# Editing an antibody against NusG

The starting design was an antibody Fv of 235 residues, set against the antitermination protein NusG. Residues are numbered sequentially along each chain, not by an antibody scheme.

Target sequence: MSYFAVQVKTGREEIFLKSAKKVLDSKDVTFLWPRKNLRIRRRGKWQDKVASVYPGYIFLETQKIDNDLYWALRKTQGFYRFLRDNQNIEPLSKNDEEILKHFISCGEIIEKSRVAFDENDRIHIISGPLKGLEGLIVKVNRRKGRVKIRLNLYNNTLYADLGIETVASSRDENTYNSSLNSENQK

Starting design: VH: QVQLVQSGAEVKKPGASVKLSCKASGFTFTSNSISWVRQAPGQGLEWMGEIYPKIGVTNYAQKFQGRVTITADTSTSTAYMELSSLRSEDTAVYYCARIGDGGGGLFGNYLINVLDSWGQGTLVTVSS VL: DIQMTQSPSSLSASVGDKVTITCHASQGISRYLAWYQQKPGKAPKPLIYAASRLASGVPSRFSGGGSGADYTLTISSLQPEDFATYYCQQYYITPFTFGQGTKVEIK

In silico complex, binder last:
Amino acid sequence: MSYFAVQVKTGREEIFLKSAKKVLDSKDVTFLWPRKNLRIRRRGKWQDKVASVYPGYIFLETQKIDNDLYWALRKTQGFYRFLRDNQNIEPLSKNDEEILKHFISCGEIIEKSRVAFDENDRIHIISGPLKGLEGLIVKVNRRKGRVKIRLNLYNNTLYADLGIETVASSRDENTYNSSLNSENQK
Amino acid sequence: QVQLVQSGAEVKKPGASVKLSCKASGFTFTSNSISWVRQAPGQGLEWMGEIYPKIGVTNYAQKFQGRVTITADTSTSTAYMELSSLRSEDTAVYYCARIGDGGGGLFGNYLINVLDSWGQGTLVTVSS
Amino acid sequence: DIQMTQSPSSLSASVGDKVTITCHASQGISRYLAWYQQKPGKAPKPLIYAASRLASGVPSRFSGGGSGADYTLTISSLQPEDFATYYCQQYYITPFTFGQGTKVEIK
């Protein structure tokens, strides 16, 4: 099995998926659309929003892109192109494939990761989807409850925000006192 | 292989304190949050708090703030929960539990925030 | 704190019946919902997480659904070993909170 990317119009991912699944219901192809939970502020209220991890991309798990699959997708509403282009269709690299599989294994919608901050304001991933991806973190936005990670797709750099929830911090008065006690146990 | 083994049953008088232990094996102790959850006889489950042993930070339910202290000894892979100023309504089975993953990912653990492995429970009876 | 209300508090059903348990949260929890099974004298065992995903080793007769504030656990064909109390739990924000439980009795 190999993994391929299809570029669709950003915001048209769901329409594309519904249409493509109707046409290809009996084909040996699985469509993959990693999504995430993010917190947004709208009209003065905090809400959860579901967004694509890779905006404008849908992934395929299949052995190959044959002529039937190629033309079915080319005619699907929202389709833009195959990657790298319609004449040079390449599978994902092993590194890109591993990261994609990581997100898919988190479920249909990637949960917020639970985090703590130490006395030096360094982030620690307690649990959740960011576990194992710590080295990809390039920015932490504590106020919005997000981290920015650096991804690659076909040798192009992409950035994605993933949700976090701070459940403990050494700067909180109660957490700070407890951290000092735990330090003495080491 | 994940295992949480708790200390034995305790009988206490009102006003006393109790300290329970939870010894972990089969996973990297410092990389998991350990929670304490209690259940009074015939009642539901009540989350009390948690500790992240790697940096020693805790998070307590407001109801128990000021009475509960959760600690960890990384050299023995053991979490502790101490509850002070005991009352008869503190009579319960106390469980430790860790955050884990019921399925797998590329890195094999901790992809979701669910209590997947629980200790056997420790009965604490508070009576005069 | 987020209040979790289960319905019904108890039910009786025959082997082979379809059983549905509901769970209502006092606010939206964005599918951060788990279901646990507890048998007498035992610790709870996770069944469902993320509202609908089966925990490892859980039989396919168990399923979960729902969104926002309202969730369900369904057992499609009740088996004798499914005698237990079932709890929903939100893990959207601490303190984590549980429903009061639903006791499932056969007969």
């Amino acid at each position: 099995m190999s993994y391929f990317a299809v570029q669709v119009k950003t915001g048209r991912e769901e329409i594309f998926l519904k249409s493509a699944k109707k046409v290809l219901d009996s084909k040996d192809v699985t469509f993959l659309w990693p999504r995430k939970n993010l917190r947004i502020r709208r009209r003065g209220k905090w809400q959860d929003k579901v967004a694509s991890v890779y905006p404008g991309y849908i992934f395929l798990e299949t052995q190959k892109i044959d002529n039937d699959l190629y033309w079915a997708l080319r005619k699907t509403q929202g389709f833009y192109r195959f990657l790298r282009d319609n004449q040079n269709i390449e599978p994902l690299s092993k590194n890109d494939e591993e990261i994609l599989k990581h997100f898919i294994s988190c479920g249909e919608i990637i949960e917020k990761s639970r985090v703590a901050f130490d006395e030096n304001d360094r982030i620690h991933i307690i649990s959740g989807p960011l576990k194992g991806l710590e080295g990809l973190i390039v920015k932490v936005n504590r106020r919005k409850g997000r981290v920015k990670i650096r991804l690659n797709l076909y040798n192009n750099t992409l950035y994605a925000d993933l949700g976090i929830e701070t459940v403990a911090s050494s700067r909180d008065e109660n957490t700070y006192n407890s951290s000092l006690n735990s330090e003495n146990q080491k | 292989q994940v295992q949480l083994v708790q200390s034995g049953a305790e009988v206490k008088k009102p006003g006393a304190s109790v300290k329970l232990s939870c010894k972990a094996s089969g996973f990297t102790f410092t990389s998991n949050s350990i929670s304490w959850v209690r259940q009074a006889p015939g009642q539901g489950l009540e989350w009390m708090g948690e500790i992240y042993p790697k940096i020693g930070v805790t998070n307590y339910a407001q109801k128990f703030q000021g009475r509960v202290t959760i600690t960890a000894d990384t050299s023995t892979s053991t979490a502790y929960m101490e509850l002070s100023s005991l009352r008869s309504e503190d009579t319960a089975v106390y469980y430790c539990a860790r955050i884990g993953d019921g399925g797998g990912g590329l890195f094999g653990n901790y992809l979701i925030n669910v209590l997947d492995s629980w200790g056997q429970g420790t009965l604490v009876t508070v009576s005069s | 704190d987020i209040q979790m209300t289960q319905s019904p508090s108890s039910l009786s059903a025959s082997v082979g019946d379809k059983v549905t348990i509901t769970c209502h949260a006092s606010q939206g929890i964005s599918r951060y919902l788990a279901w646990y099974q507890q048998k007498p004298g035992k610790a709870p065992k996770p069944l469902i997480y993320a509202a609908s995903r089966l925990a490892s080793g859980v039989p396919s007769r168990f399923s979960g659904g729902g969104s926002g504030a309202d969730y369900t656990l369904t057992i499609s064909s009740l088996q004798p070993e499914d005698f237990a109390t079932y709890y929903c739990q939100q893990y959207y924000i601490t303190p984590f909170t549980f429903g009061q439980g639903t006791k499932v009795e056969i007969k």

Heavy-chain CDR-H2 lay across the target's A116, D118, H124 and I126, with heavy-chain E50 forming a salt bridge to target R114. CDR-H3 stretched from the target helix around H102 to S127, G128 and K131. Light-chain Y32, Y91 and Y92 gathered around the target's E111, K112 and D48.

Every structure and binding outcome here was computed, not measured. Each trial edited the best design so far, called the parent.

## Heavy-chain S31D

With S31D, the antibody became a tighter predicted binder, and the edit was kept. This CDR-H1 position made a backbone hydrogen bond to target K131 both before and after, while heavy-chain L111 gained contact with target P129. A negative charge near the lysine may have helped, though no salt bridge appeared.

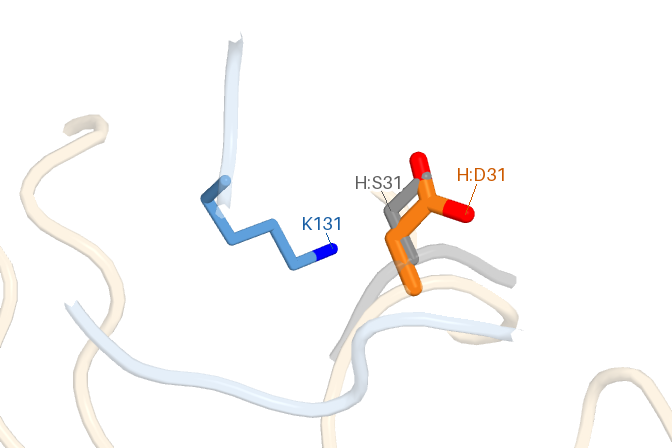
Heavy-chain S31D beside target K131, with the old side chain gray, the new one orange and target residues blue. Throughout, dashed lines are the polar contacts of just the one model drawn; the text follows the consensus of the predictions, so the two can differ.

## Light-chain T94P+F96M

Computationally, T94P+F96M bound far less well than the parent. In CDR-L3, proline settled against target R114, which threonine had only grazed, but methionine lost phenylalanine's contact with that arginine, and the pose shifted. An aromatic face may suit arginine's flat charged group, or proline may have constrained the loop.

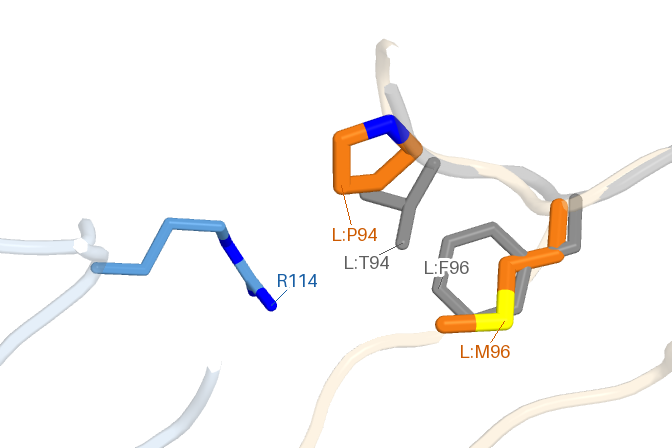
Light-chain T94P+F96M near target R114, with the old binder laid onto the new pose.

## Heavy-chain Y52S+I55F+N113I

Y52S+I55F+N113I likely lost to the parent by a wide margin. Y52 and I55 had covered the target's A116, D118, H124 and I126, while N113 in CDR-H3 had hydrogen-bonded to target S127 and the K112 backbone. The variant could not be placed reliably, so the damage cannot be traced to one edit.

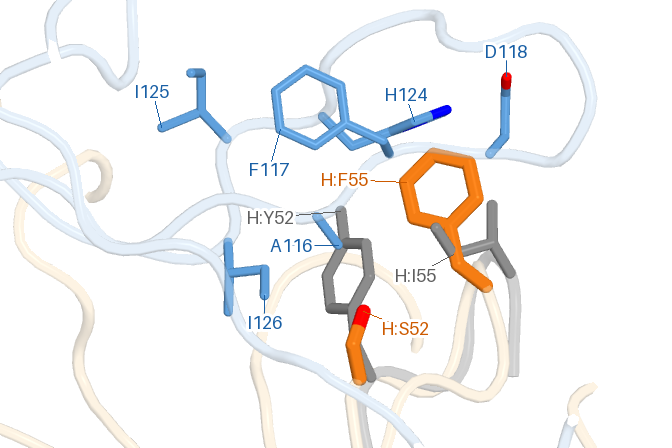
Heavy-chain Y52S+I55F by target A116, D118, H124 and I126, with the variant laid onto the earlier pose.

## Heavy-chain K54Y

The K54Y variant was a much weaker predicted binder. Tyrosine in CDR-H2 rested against target H124, which lysine had only brushed. However, CDR-H3 contacts rearranged: heavy-chain L111 traded target C106 and P129 for S127 and G128, and heavy-chain N113 lost its bond to the target's K112 backbone. Those changes may have outweighed the local gain.

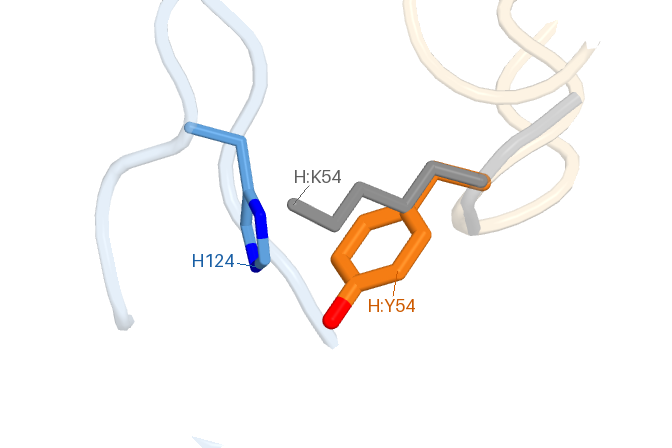
Heavy-chain K54Y beside target H124.

## Light-chain Y92K

The predicted effect of Y92K on binding was negative. This CDR-L3 tyrosine had lain against target D48 and hydrogen-bonded to it, with a backbone bond to target K112 as well. Lysine touched only target E111, and the pose shifted. Positive charge near acidic residues apparently could not replace the ring and hydroxyl.

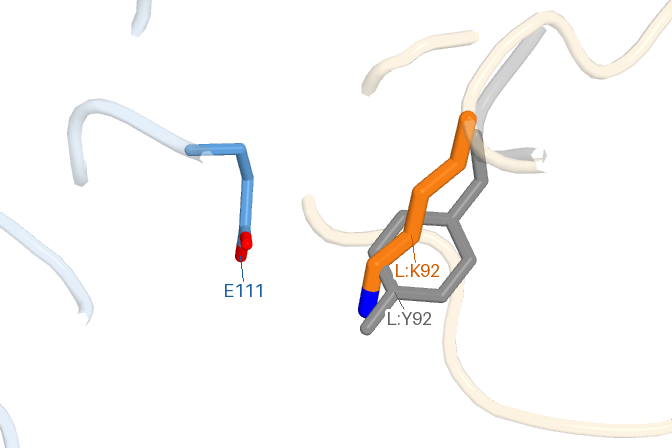
Light-chain Y92K near target E111, with the old binder laid onto the new pose.

## Heavy-chain N113Y + light-chain Y32R

Predicted binding fell sharply with N113Y+Y32R. Heavy-chain Y113 still touched target R114 and S127 but lacked asparagine's hydrogen bonds. In CDR-L1, R32 formed a salt bridge with target E111 while giving up target K112, and light-chain Y91 and Y92 lost hydrogen bonds too. One ion pair seems a poor exchange for that network.

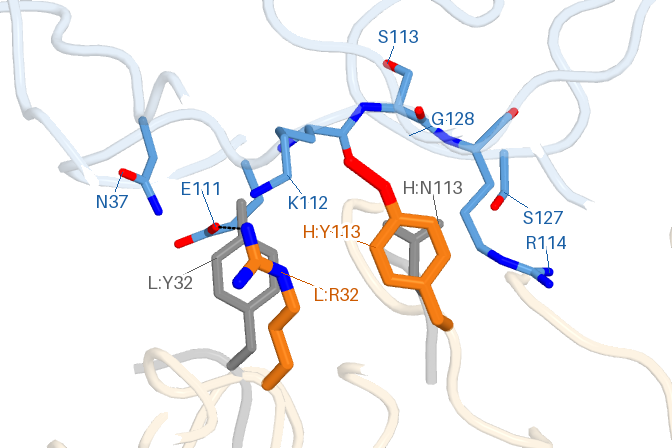
Heavy-chain N113Y and light-chain Y32R among target E111, K112, R114 and S127.

## Heavy-chain D101N + light-chain P95R

Once D101N+P95R was introduced, the design was predicted to bind more tightly, and it became the parent. Heavy-chain D101 in CDR-H3 had made no lasting contact, whereas asparagine nestled against target S127 and K131 and formed a backbone-to-backbone hydrogen bond with target G128. A neutral amide may be easier to bury there than a carboxylate.

In CDR-L3, R95 only skimmed target E173, but neighboring light-chain T94 gained target E165 and V167. Either edit could have contributed.

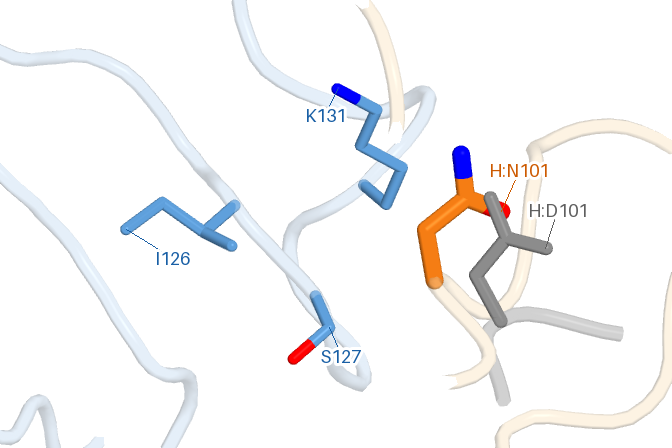
Heavy-chain D101N beside target I126, S127 and K131.

## Heavy-chain L111I + light-chain S30N+I93T

In the model, L111I+S30N+I93T bound better than the parent, and all three edits were carried forward. Light-chain N30 in CDR-L1 stayed against target D48 but hydrogen-bonded to target N37 instead, perhaps thanks to its longer reach. New hydrogen bonds also joined light-chain Y32 to target N37 and heavy-chain N113 to target E111.

Heavy-chain position 111 had no stable contact in either design, and light-chain position 93 only grazed target R114. The richer network is a plausible explanation, but no edit was isolated.

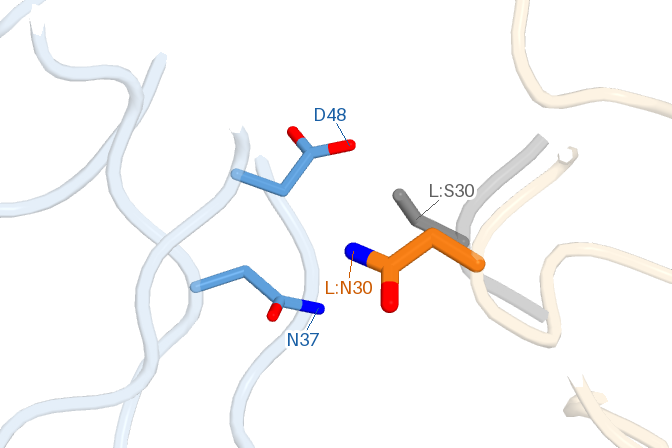
Light-chain S30N beside target N37 and D48.

## Light-chain R53L

Against the parent, R53L was a heavy predicted loss. The CDR-L2 arginine had leaned on target G107, just past a helix, and leucine hardly reached it. Arginine's length, or its charge near the helix's partially negative end, may matter. So small a contact change does not fully explain the drop.

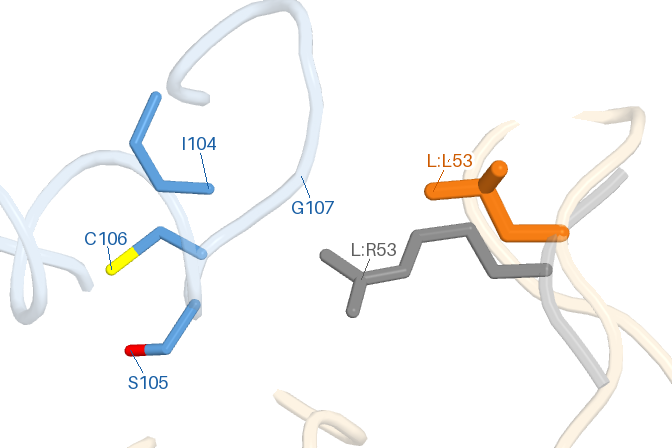
Light-chain R53L near target I104, S105, C106 and G107.

## Heavy-chain D31Y+S33T+K54L

D31Y+S33T+K54L gave a far weaker predicted binder. In the parent, D31 and S33 in CDR-H1 sat at the fringe of target I126, and K54 now rested on target H124. No trustworthy pose emerged for the variant, leaving the cause unclear.

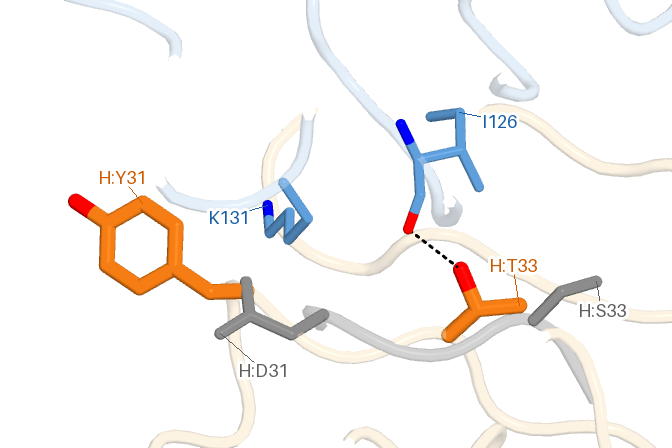
Heavy-chain D31Y+S33T near target I126 and K131.

## Heavy-chain F107Q+N113S + light-chain Y92L

The computed effect of F107Q+N113S+Y92L was strongly negative. Heavy-chain position 107 in CDR-H3 had no consistent contact before or after. Heavy-chain S113 kept the hydrogen bond to target S127 but lost target E111 and R114, while light-chain L92 made none of tyrosine's hydrogen bonds. Both replacements were probably too short to span their sites.

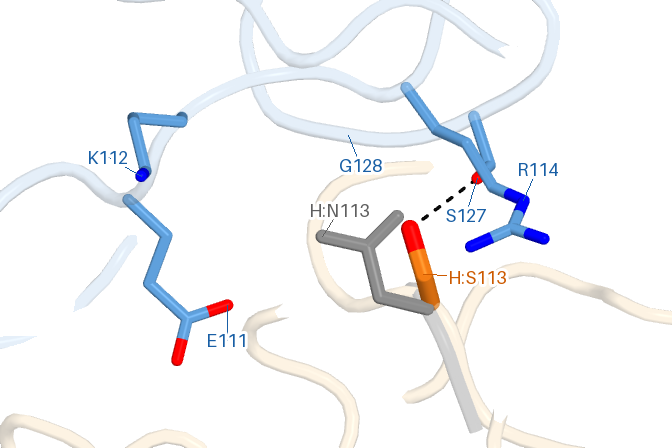
Heavy-chain N113S among target E111, R114 and S127.

## Light-chain Y32H

With Y32H, the antibody became a much weaker predicted binder. Tyrosine had lain along target E111 and K112, hydrogen-bonding to target N37 and the K112 backbone. Histidine retained only the E111 contact, and heavy-chain N113 lost its bond to that glutamate. The smaller ring probably could not reach tyrosine's partners.

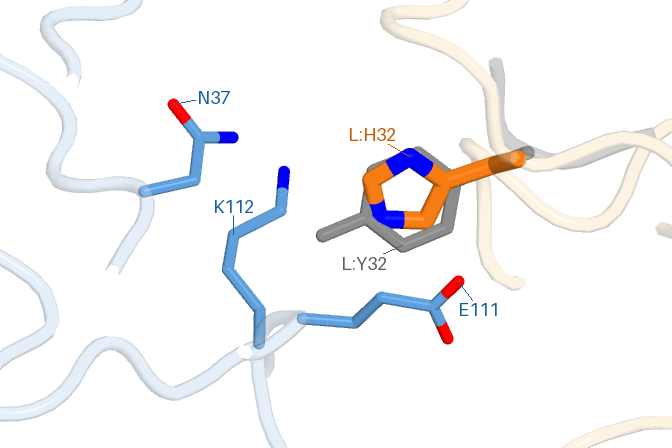
Light-chain Y32H beside target N37, E111 and K112.

## Heavy-chain D31Q+Y52V+T58L

Computationally, D31Q+Y52V+T58L bound far worse than the parent. Q31 remained peripheral, V52 still met target I126, and L58 in CDR-H2 only brushed target V167 through S170. The pose shifted, and heavy-chain N101 lost target S127, G128 and K131. The bulk of Y52 may help seat the heavy chain, though the other edits could share responsibility.

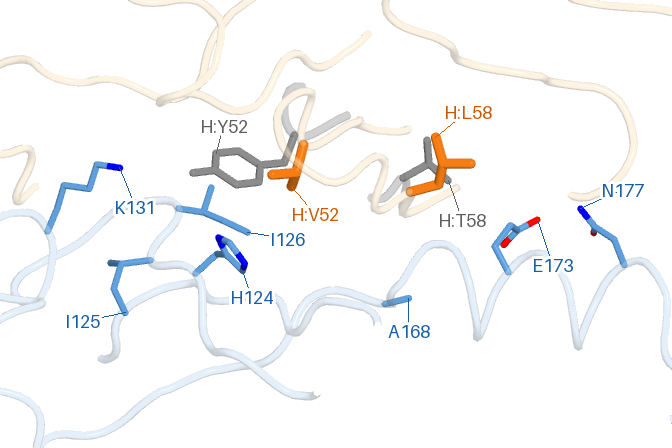
Heavy-chain Y52V+T58L near target H124, I126 and A168.

## Heavy-chain I112L

I112L likely tied with the parent on binding and was not kept. Leucine in CDR-H3 preserved contact with target G128 and P129 and added target C106, while heavy-chain N101 lost its backbone bond to G128. The gain and loss may have cancelled.

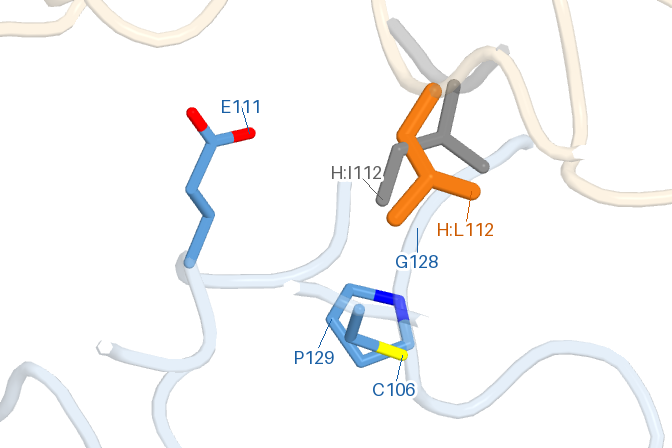
Heavy-chain I112L beside target C106, G128 and P129.

## Heavy-chain S33T

The S33T variant was predicted to bind more weakly than the parent. Serine and threonine both made only glancing contact with target I126, but heavy-chain N101 lost contact with target K131. The extra methyl group may have nudged CDR-H3.

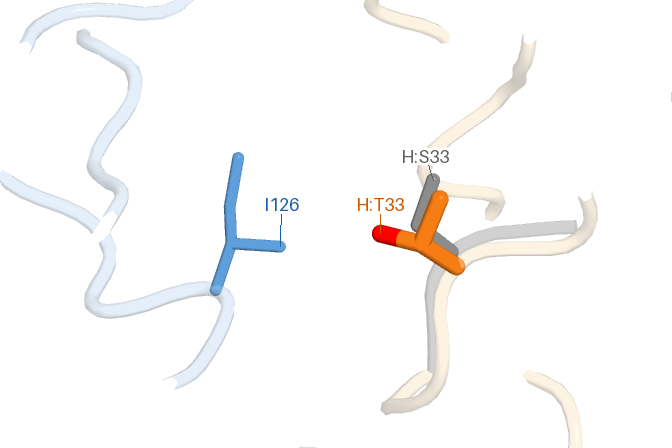
Heavy-chain S33T near target I126.

## Heavy-chain Y52H+N101Y + light-chain Y32V

Y52H+N101Y+Y32V cut predicted binding sharply. It replaced heavy-chain Y52 at target I126, heavy-chain N101 at target S127, G128 and K131, and light-chain Y32 at target N37, E111 and K112. No reliable pose was found, perhaps because three separate footholds changed at once.

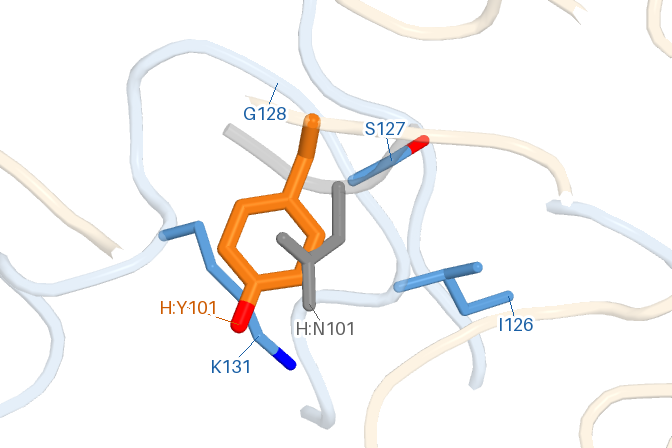
Heavy-chain N101Y by target S127, G128 and K131, with the variant laid onto the earlier pose.

## The final design

The best design carried heavy-chain S31D+D101N+L111I and light-chain S30N+I93T+P95R. It had a confidently modelled interface and was predicted to bind far better than the start.

Final design: VH: QVQLVQSGAEVKKPGASVKLSCKASGFTFTDNSISWVRQAPGQGLEWMGEIYPKIGVTNYAQKFQGRVTITADTSTSTAYMELSSLRSEDTAVYYCARIGNGGGGLFGNYIINVLDSWGQGTLVTVSS VL: DIQMTQSPSSLSASVGDKVTITCHASQGINRYLAWYQQKPGKAPKPLIYAASRLASGVPSRFSGGGSGADYTLTISSLQPEDFATYYCQQYYTTRFTFGQGTKVEIK

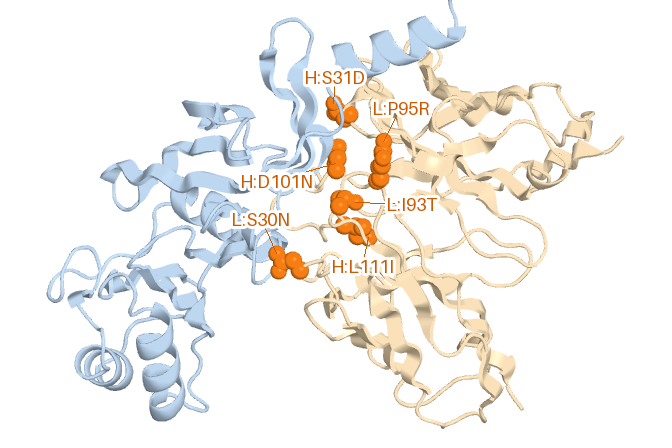
The final complex, with the target pale blue, the binder pale orange and side chains that differ from the start as orange spheres.

## What this target wants

Around the target's N37, D48, E111 and K112, the predictions favor a hydrogen-bonded network of light-chain N30, Y32, Y91 and Y92. Single edits at light-chain positions 32 and 92 support tyrosine's combination of ring and hydroxyl, and another supports a long, basic residue at light-chain 53.

Along target S127 to K131, they favor compact, neutral amides at heavy-chain 101 and 113, although neither position was edited alone. Heavy-chain 112 accepted isoleucine or leucine, 31 preferred aspartate to serine, and 33 preferred serine to threonine. Heavy-chain Y52 and I55 supplied hydrophobic cover from target A116 to I126, with lysine the best residue tried at heavy-chain 54. Heavy-chain E50 and light-chain F96 met target R114 with a negative charge and an aromatic ring.

The predictions argue against shrinking the interface tyrosines, adding bulk at heavy-chain 33 or 54, or trading several hydrogen bonds for a single salt bridge.